The target is prephenate dehydrogenase from Bacillales.

Target sequence: MSQTVVVIGMGLIGGSIAQAIKKSNQQHKVIGVDLDERTLEHAKLLDVIDEQSTSIKEAAEVADTIVIATPVSKTVEIISNQLLDVELKDNVVITDVGSTKLTVMKAAEKLVERGVVFIGGHPMAGSHKSGVHGSRADLFENAFYVLVPSENQESEDATEHLKQLLEGSNAKFVTMDAKSHDVMAGSVSHLPHIVASALVHQLKGLEEEHPMITNLAAGGFKDITRIASANPIMWRDILLHNKDVLQTMMEEWRDDMERVTELIKAADANGLHAFFADAKRHRDGLPVKKAGAIPTLNDLYVDVPDHPGVISDVTGYLAECEISITNIRIIEAREDIMGVLRLSFRSVEERSRAEACLQSHKFTTYVGE

Starting binder sequence: SMEEKFDKLEQIAIDLIEKVRKKGDNPAKLRELEDLLKKLREARKKGRKIAFQIIGSRVLYLMEN

All structures here are modeled, and every effect on binding is a prediction rather than a measurement.

## Trial 1: Positions 57 and 60

S57R + L60F, in the binder's third helix, is predicted to bind better than the starting design. Where serine only grazes the target, R57 hydrogen-bonds to target Q19 and the backbone of H133 and S135, and lies against L46 and H133. F60 keeps leucine's contacts with target H42 and L46 and adds L45 and H133. Both larger side chains plausibly contribute, though their effects cannot be separated. This variant becomes the reference, the best design so far, on which further mutations are made.

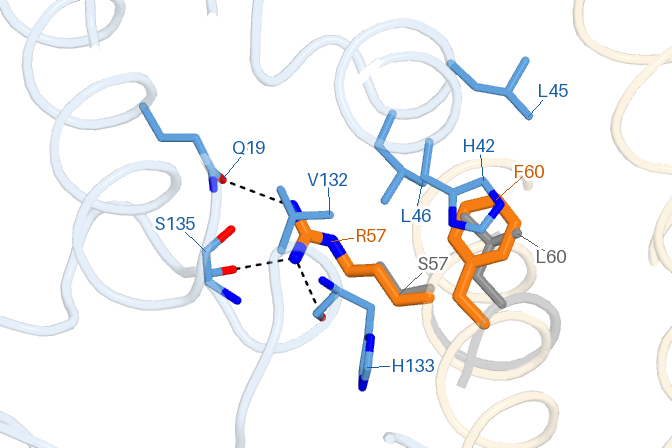
S57R + L60F near target Q19, H42, L46 and H133, with old side chains gray, new ones orange and target residues blue. Dashes in these pictures mark polar contacts in a single prediction; only those that persist from model to model count as bonds in the text.

## Trial 2: Positions 51 and 54

A51I + I54F gives a large predicted loss. In the reference, both third-helix residues rest against target Y366, and I54 also meets Y301. The variant cannot be placed reliably on the target. Added bulk may crowd these tyrosines, but either mutation could be responsible.

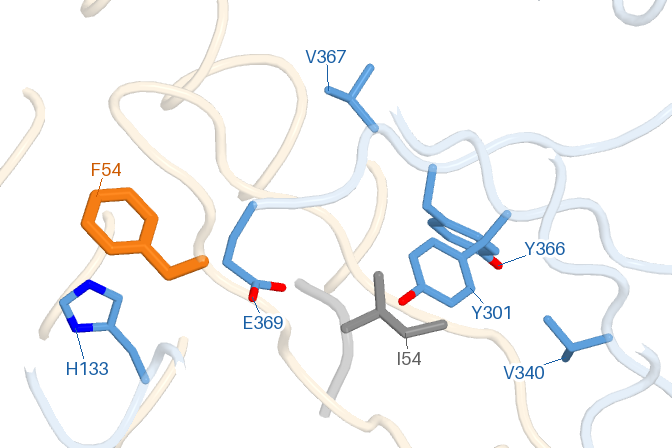
I54F near target Y301 and Y366, with the variant laid onto the reference pose.

## Trial 3: Position 64

E64D is computed to be roughly neutral. At the end of the third helix, either acid only brushes target H133, so shortening the side chain probably costs little. The mutation is not kept.

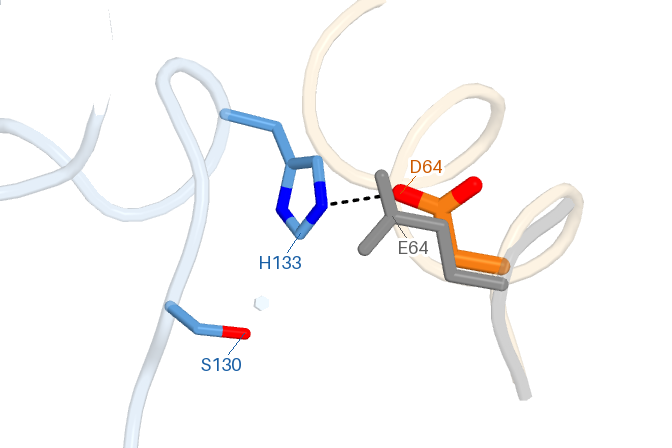
E64D beside target S130 and H133.

## Trial 4: Position 56

G56F is predicted to bind much worse. This third-helix glycine makes only glancing contact with target L46, and with phenylalanine no dependable binding arrangement emerges. A sparse contact need not mean spare room: the helix may lie too close to the target to admit a ring.

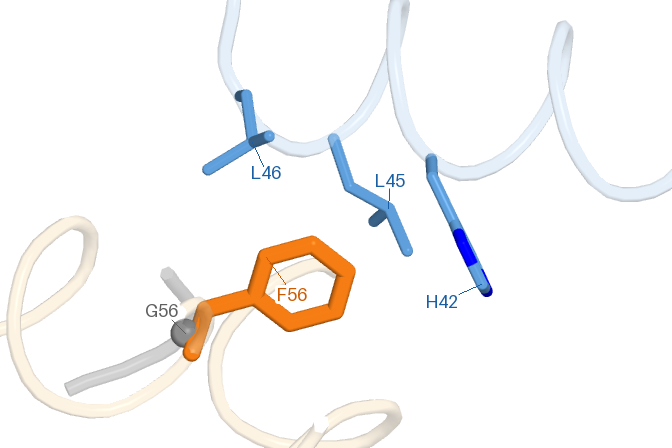
G56F beside target H42, L45 and L46.

## Trial 5: Positions 12 and 48

I12V + R48V is computed to be unfavorable. In the first helix, position 12 loses a marginal contact with target L45. In the loop before the third helix, R48 gives up salt bridges to target D303 and D336 and contact with M338, while valine merely skims the surface. The lost charge pairing is the likelier cause, and new contacts from binder I50 to target I331 and E332 apparently do not compensate.

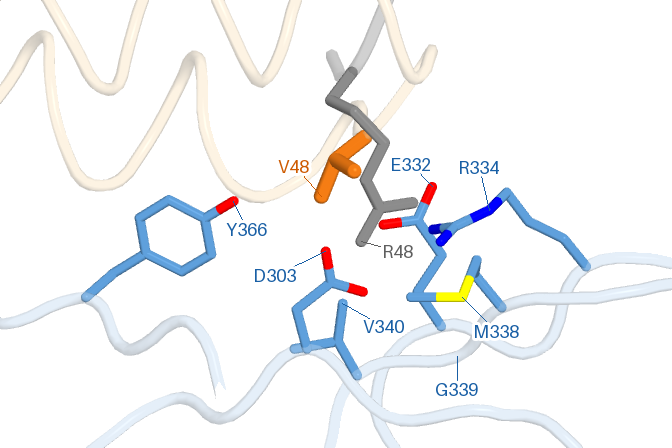
R48V near target D303, E332, M338 and V340.

## Trial 6: Positions 53 and 58

Q53A + R58E brings a large predicted loss. In the reference's third helix, Q53 hydrogen-bonds to target D47, and R58 lies against target E369, close to the like-charged R351. The variant's placement is uncertain. Alanine cannot make the side-chain hydrogen bond and glutamate might repel E369, but neither effect is isolated.

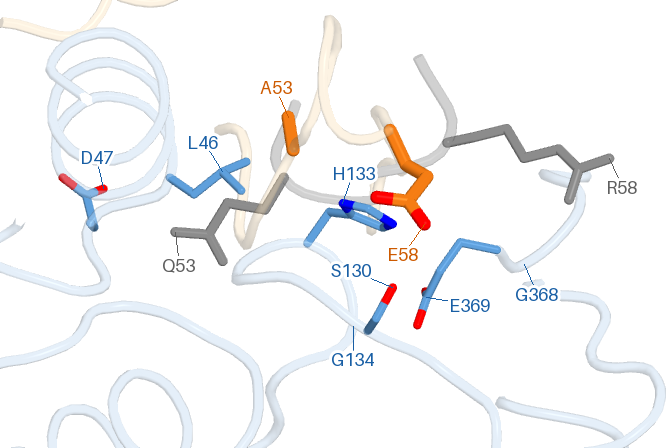
Q53A + R58E near target L46, D47 and E369, with the variant laid onto the reference pose.

## Trial 7: Positions 32 and 60

E32W + F60L is computed to be strongly unfavorable. In the second helix, E32 just reaches target V367, and tryptophan finds no lasting partner. L60 retains target H42, L46 and H133 but loses L45. These modest contact changes do not explain so large an effect.

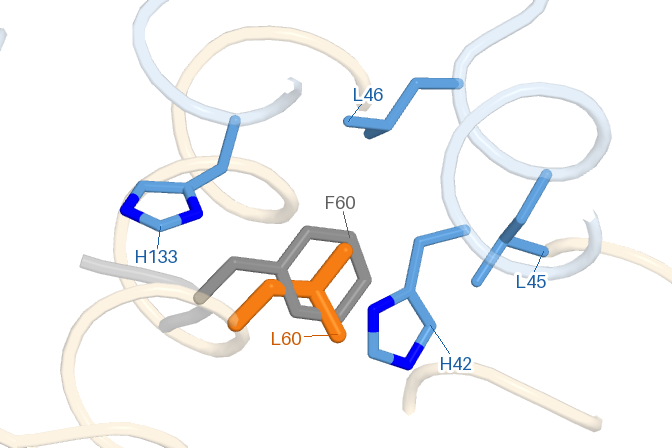
F60L among target H42, L45, L46 and H133.

## Trial 8: Position 8

K8R yields a predicted gain. Lysine in the first helix lies against target L45. Arginine preserves that contact and also meets target E41, forming a salt bridge. Since the charge is unchanged, the benefit probably comes from the reach and broad hydrogen-bonding end of arginine. K8R joins the reference.

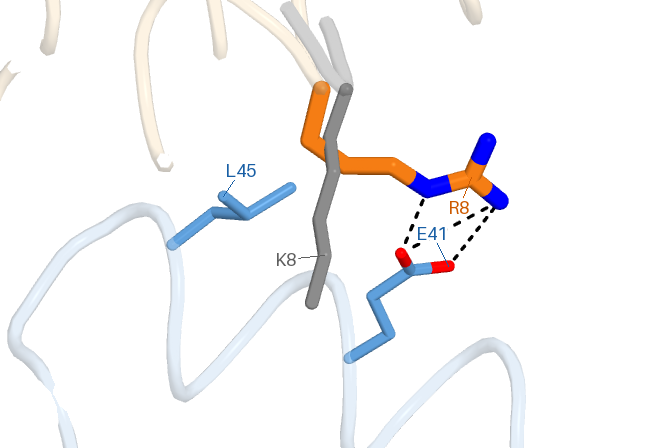
K8R beside target E41 and L45.

## Trial 9: Positions 8 and 60

R8E + F60L is predicted to bind worse. E8 still touches target L45, but the salt bridge is gone and the side chain now shares the charge of target E41. L60 again loses contact with L45. Either change could account for the decline.

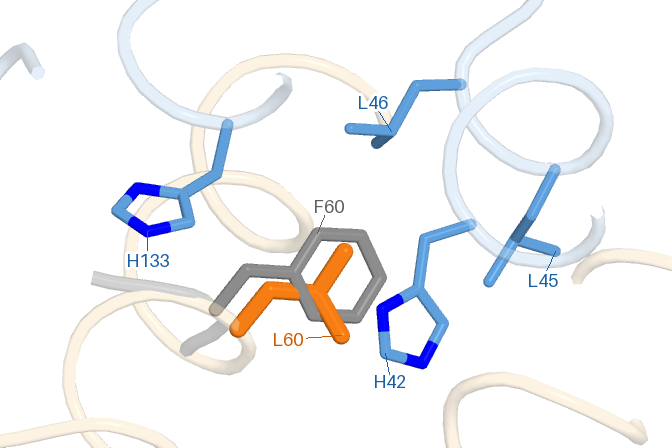
F60L with target H42, L45, L46 and H133.

## Trial 10: Position 58

R58H is computed to be highly unfavorable. In the current reference, arginine hydrogen-bonds to the backbone of target G368. Histidine touches target V367 and E369 but lacks that bond. A long, positive donor may suit this end of the target chain better than a short, mostly neutral ring, although the local contacts only partly explain the size of the loss.

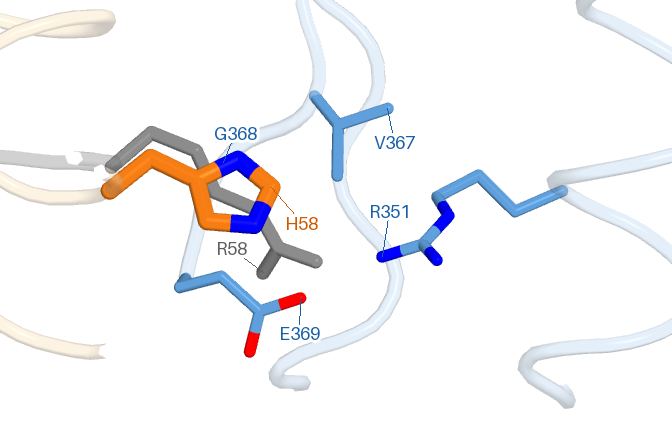
R58H near target R351, V367, G368 and E369.

## Trial 11: Positions 8 and 57

R8M + R57E produces a large predicted loss, and the variant has no well-defined position on the target. Methionine cannot replace the salt bridge from R8 to target E41. Glutamate cannot donate hydrogen bonds as R57 can around target Q19, H133 and S135. Removing both polar anchors may be more than the interface tolerates.

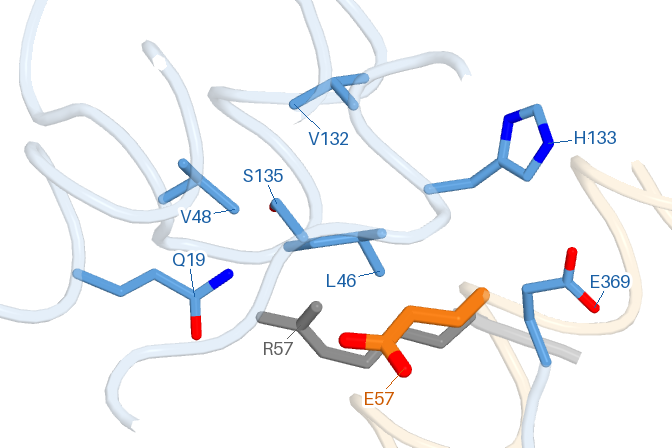
R57E near target Q19, L46, H133 and S135.

## Trial 12: Positions 54 and 60

I54W + F60S is predicted to bind far worse. W54 meets the same target tyrosines as isoleucine, Y301 and Y366. S60 hydrogen-bonds to target H42 but loses L45, L46 and H133, and binder R57 also loses L46. Reduced nonpolar contact is a plausible cause, though a cost from tryptophan cannot be excluded.

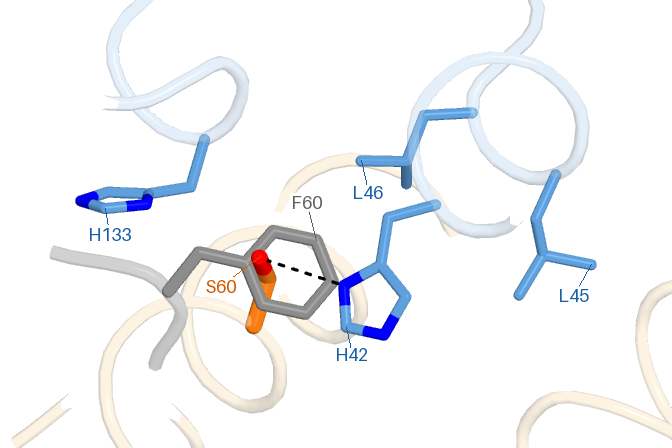
F60S beside target H42, L45, L46 and H133.

## Trial 13: Positions 5 and 60

For K5R + F60S, the predicted loss is large. R5, in the first helix, keeps lysine's salt bridge to target D47 and contact with L45, but not its hydrogen bond to the K44 backbone. S60 offers only a hydrogen bond to target H42 in place of the ring's broad contact. The recurrence of F60S casts suspicion on it without clearing K5R.

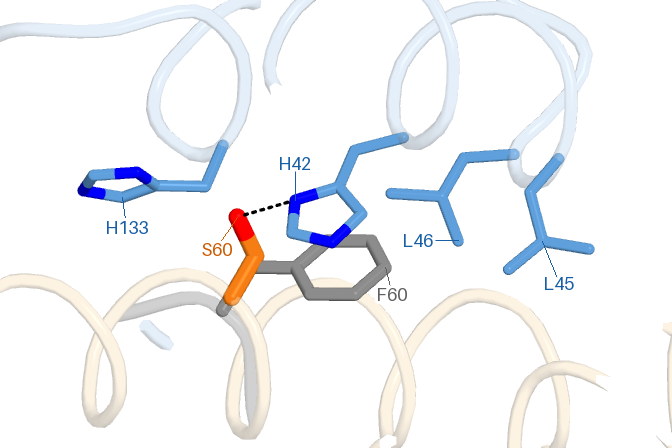
F60S with target H42, L45, L46 and H133.

## Trial 14: Positions 8 and 57

R8N + R57Y is computed to be very unfavorable. N8 touches target L45 but cannot form the salt bridge to E41. Y57 preserves the hydrogen bond to target Q19 and contacts with L46 and H133, yet loses the backbone bonds to H133 and S135. Occupying the same sites appears insufficient without the polar interactions of the arginines.

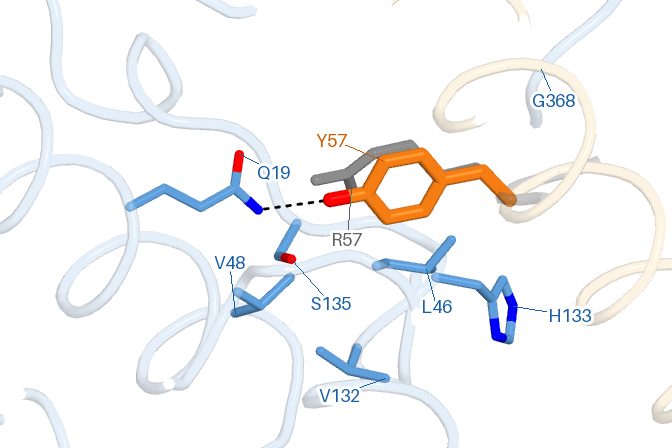
R57Y near target Q19, L46, H133 and S135.

## Trial 15: Positions 51 and 53

A51Q + Q53N is predicted to bind better. Q51 keeps alanine's contact with target Y366 and adds a hydrogen bond to D303, while N53 maintains the bond that Q53 makes to the target L46 backbone in the current reference. The new bond is the most apparent explanation, though the mutations are not tested separately. Unlike the branched, nonpolar isoleucine of trial 2, glutamine can bend toward a polar partner. Both mutations enter the reference.

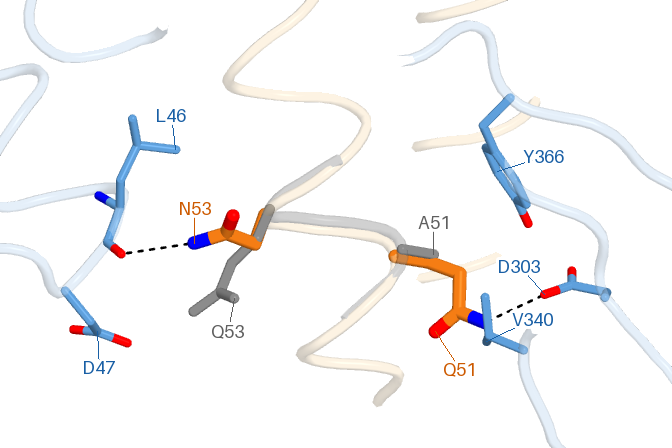
A51Q + Q53N near target L46, D47, D303 and Y366.

## Trial 16: Position 60

F60S alone causes a large predicted loss. Serine still touches target H42 and H133 and gains a hydrogen bond to H42, but no longer reaches L46. Several distant binder contacts also disappear, including the salt bridge from R48 to target D336. A small polar group seems a poor substitute for a ring covering this patch, which could also explain trials 12 and 13.

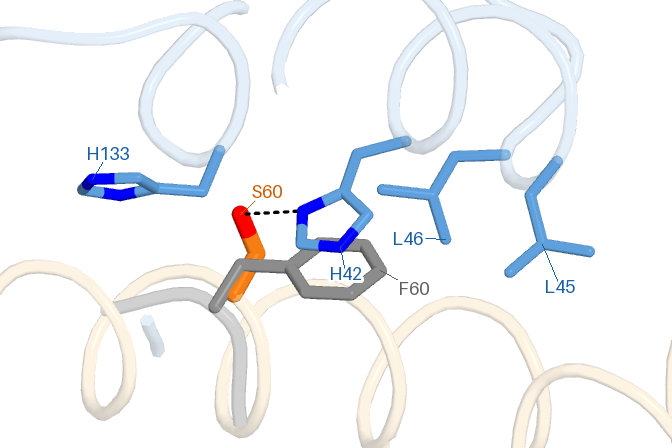
F60S among target H42, L45, L46 and H133.

## Trial 17: Position 55

I55V is computed to be strongly unfavorable. Isoleucine in the third helix rests against target Y366, and the valine variant cannot be positioned with confidence. A close fit may matter here, but the contacts do not explain so large a response to losing one carbon. The reference stands.

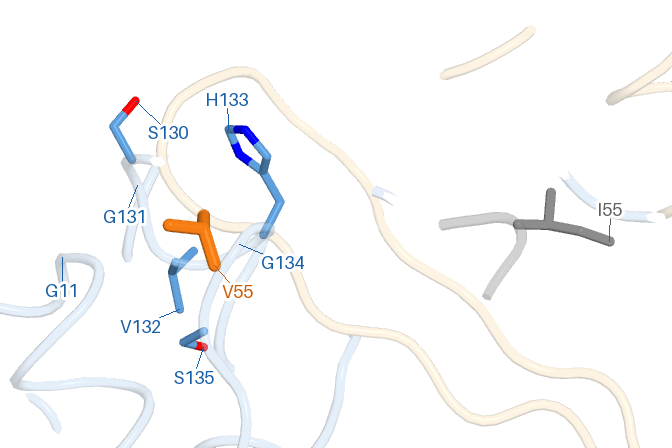
I55V laid onto the reference pose, with target G11 and S130 through S135 drawn.

## What the target wants

The best design comes from trial 15 and carries K8R + A51Q + Q53N + S57R + L60F. It is predicted to bind far better than the starting design, with a confidently modeled interface.

Final binder sequence: SMEEKFDRLEQIAIDLIEKVRKKGDNPAKLRELEDLLKKLREARKKGRKIQFNIIGRRVFYLMEN

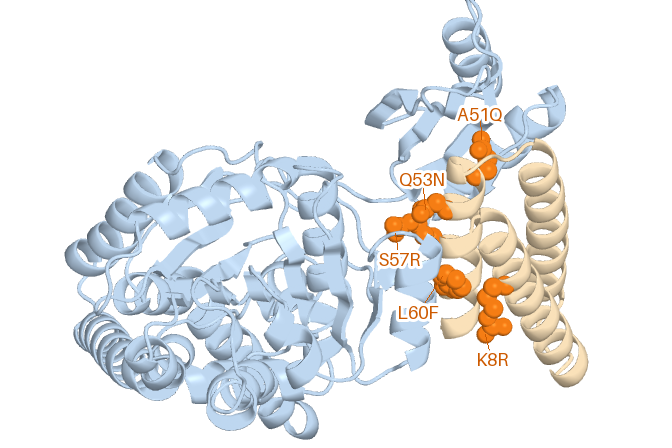
The final complex, with the target pale blue, the binder pale orange and side chains that differ from the start as orange spheres.

The predictions favor a third helix that carries most of the interface, with a large nonpolar group, phenylalanine among those tried, at binder position 60 against target H42, L46 and H133. They favor retaining binder I54 and I55 against target Y366 and keeping position 56 small.

Around these contacts, they favor long, positive binder side chains: R8 for target E41, K5 for D47, R48 for D336, R57 for Q19 and the H133 and S135 backbone, and R58 near the target's C terminus. Amides at 51 and 53 supply hydrogen bonds to target D303 and the L46 backbone, and position 64 accepts either acid. Of these preferences, only those at 8, 55, 56, 58, 60 and 64 rest on single mutations.

The predictions argue against serine at 60, valine at 55, phenylalanine at 56 and histidine at 58. With less certainty, they also discourage adding nonpolar bulk at 51 and 54 or replacing the interface arginines with neutral or acidic residues.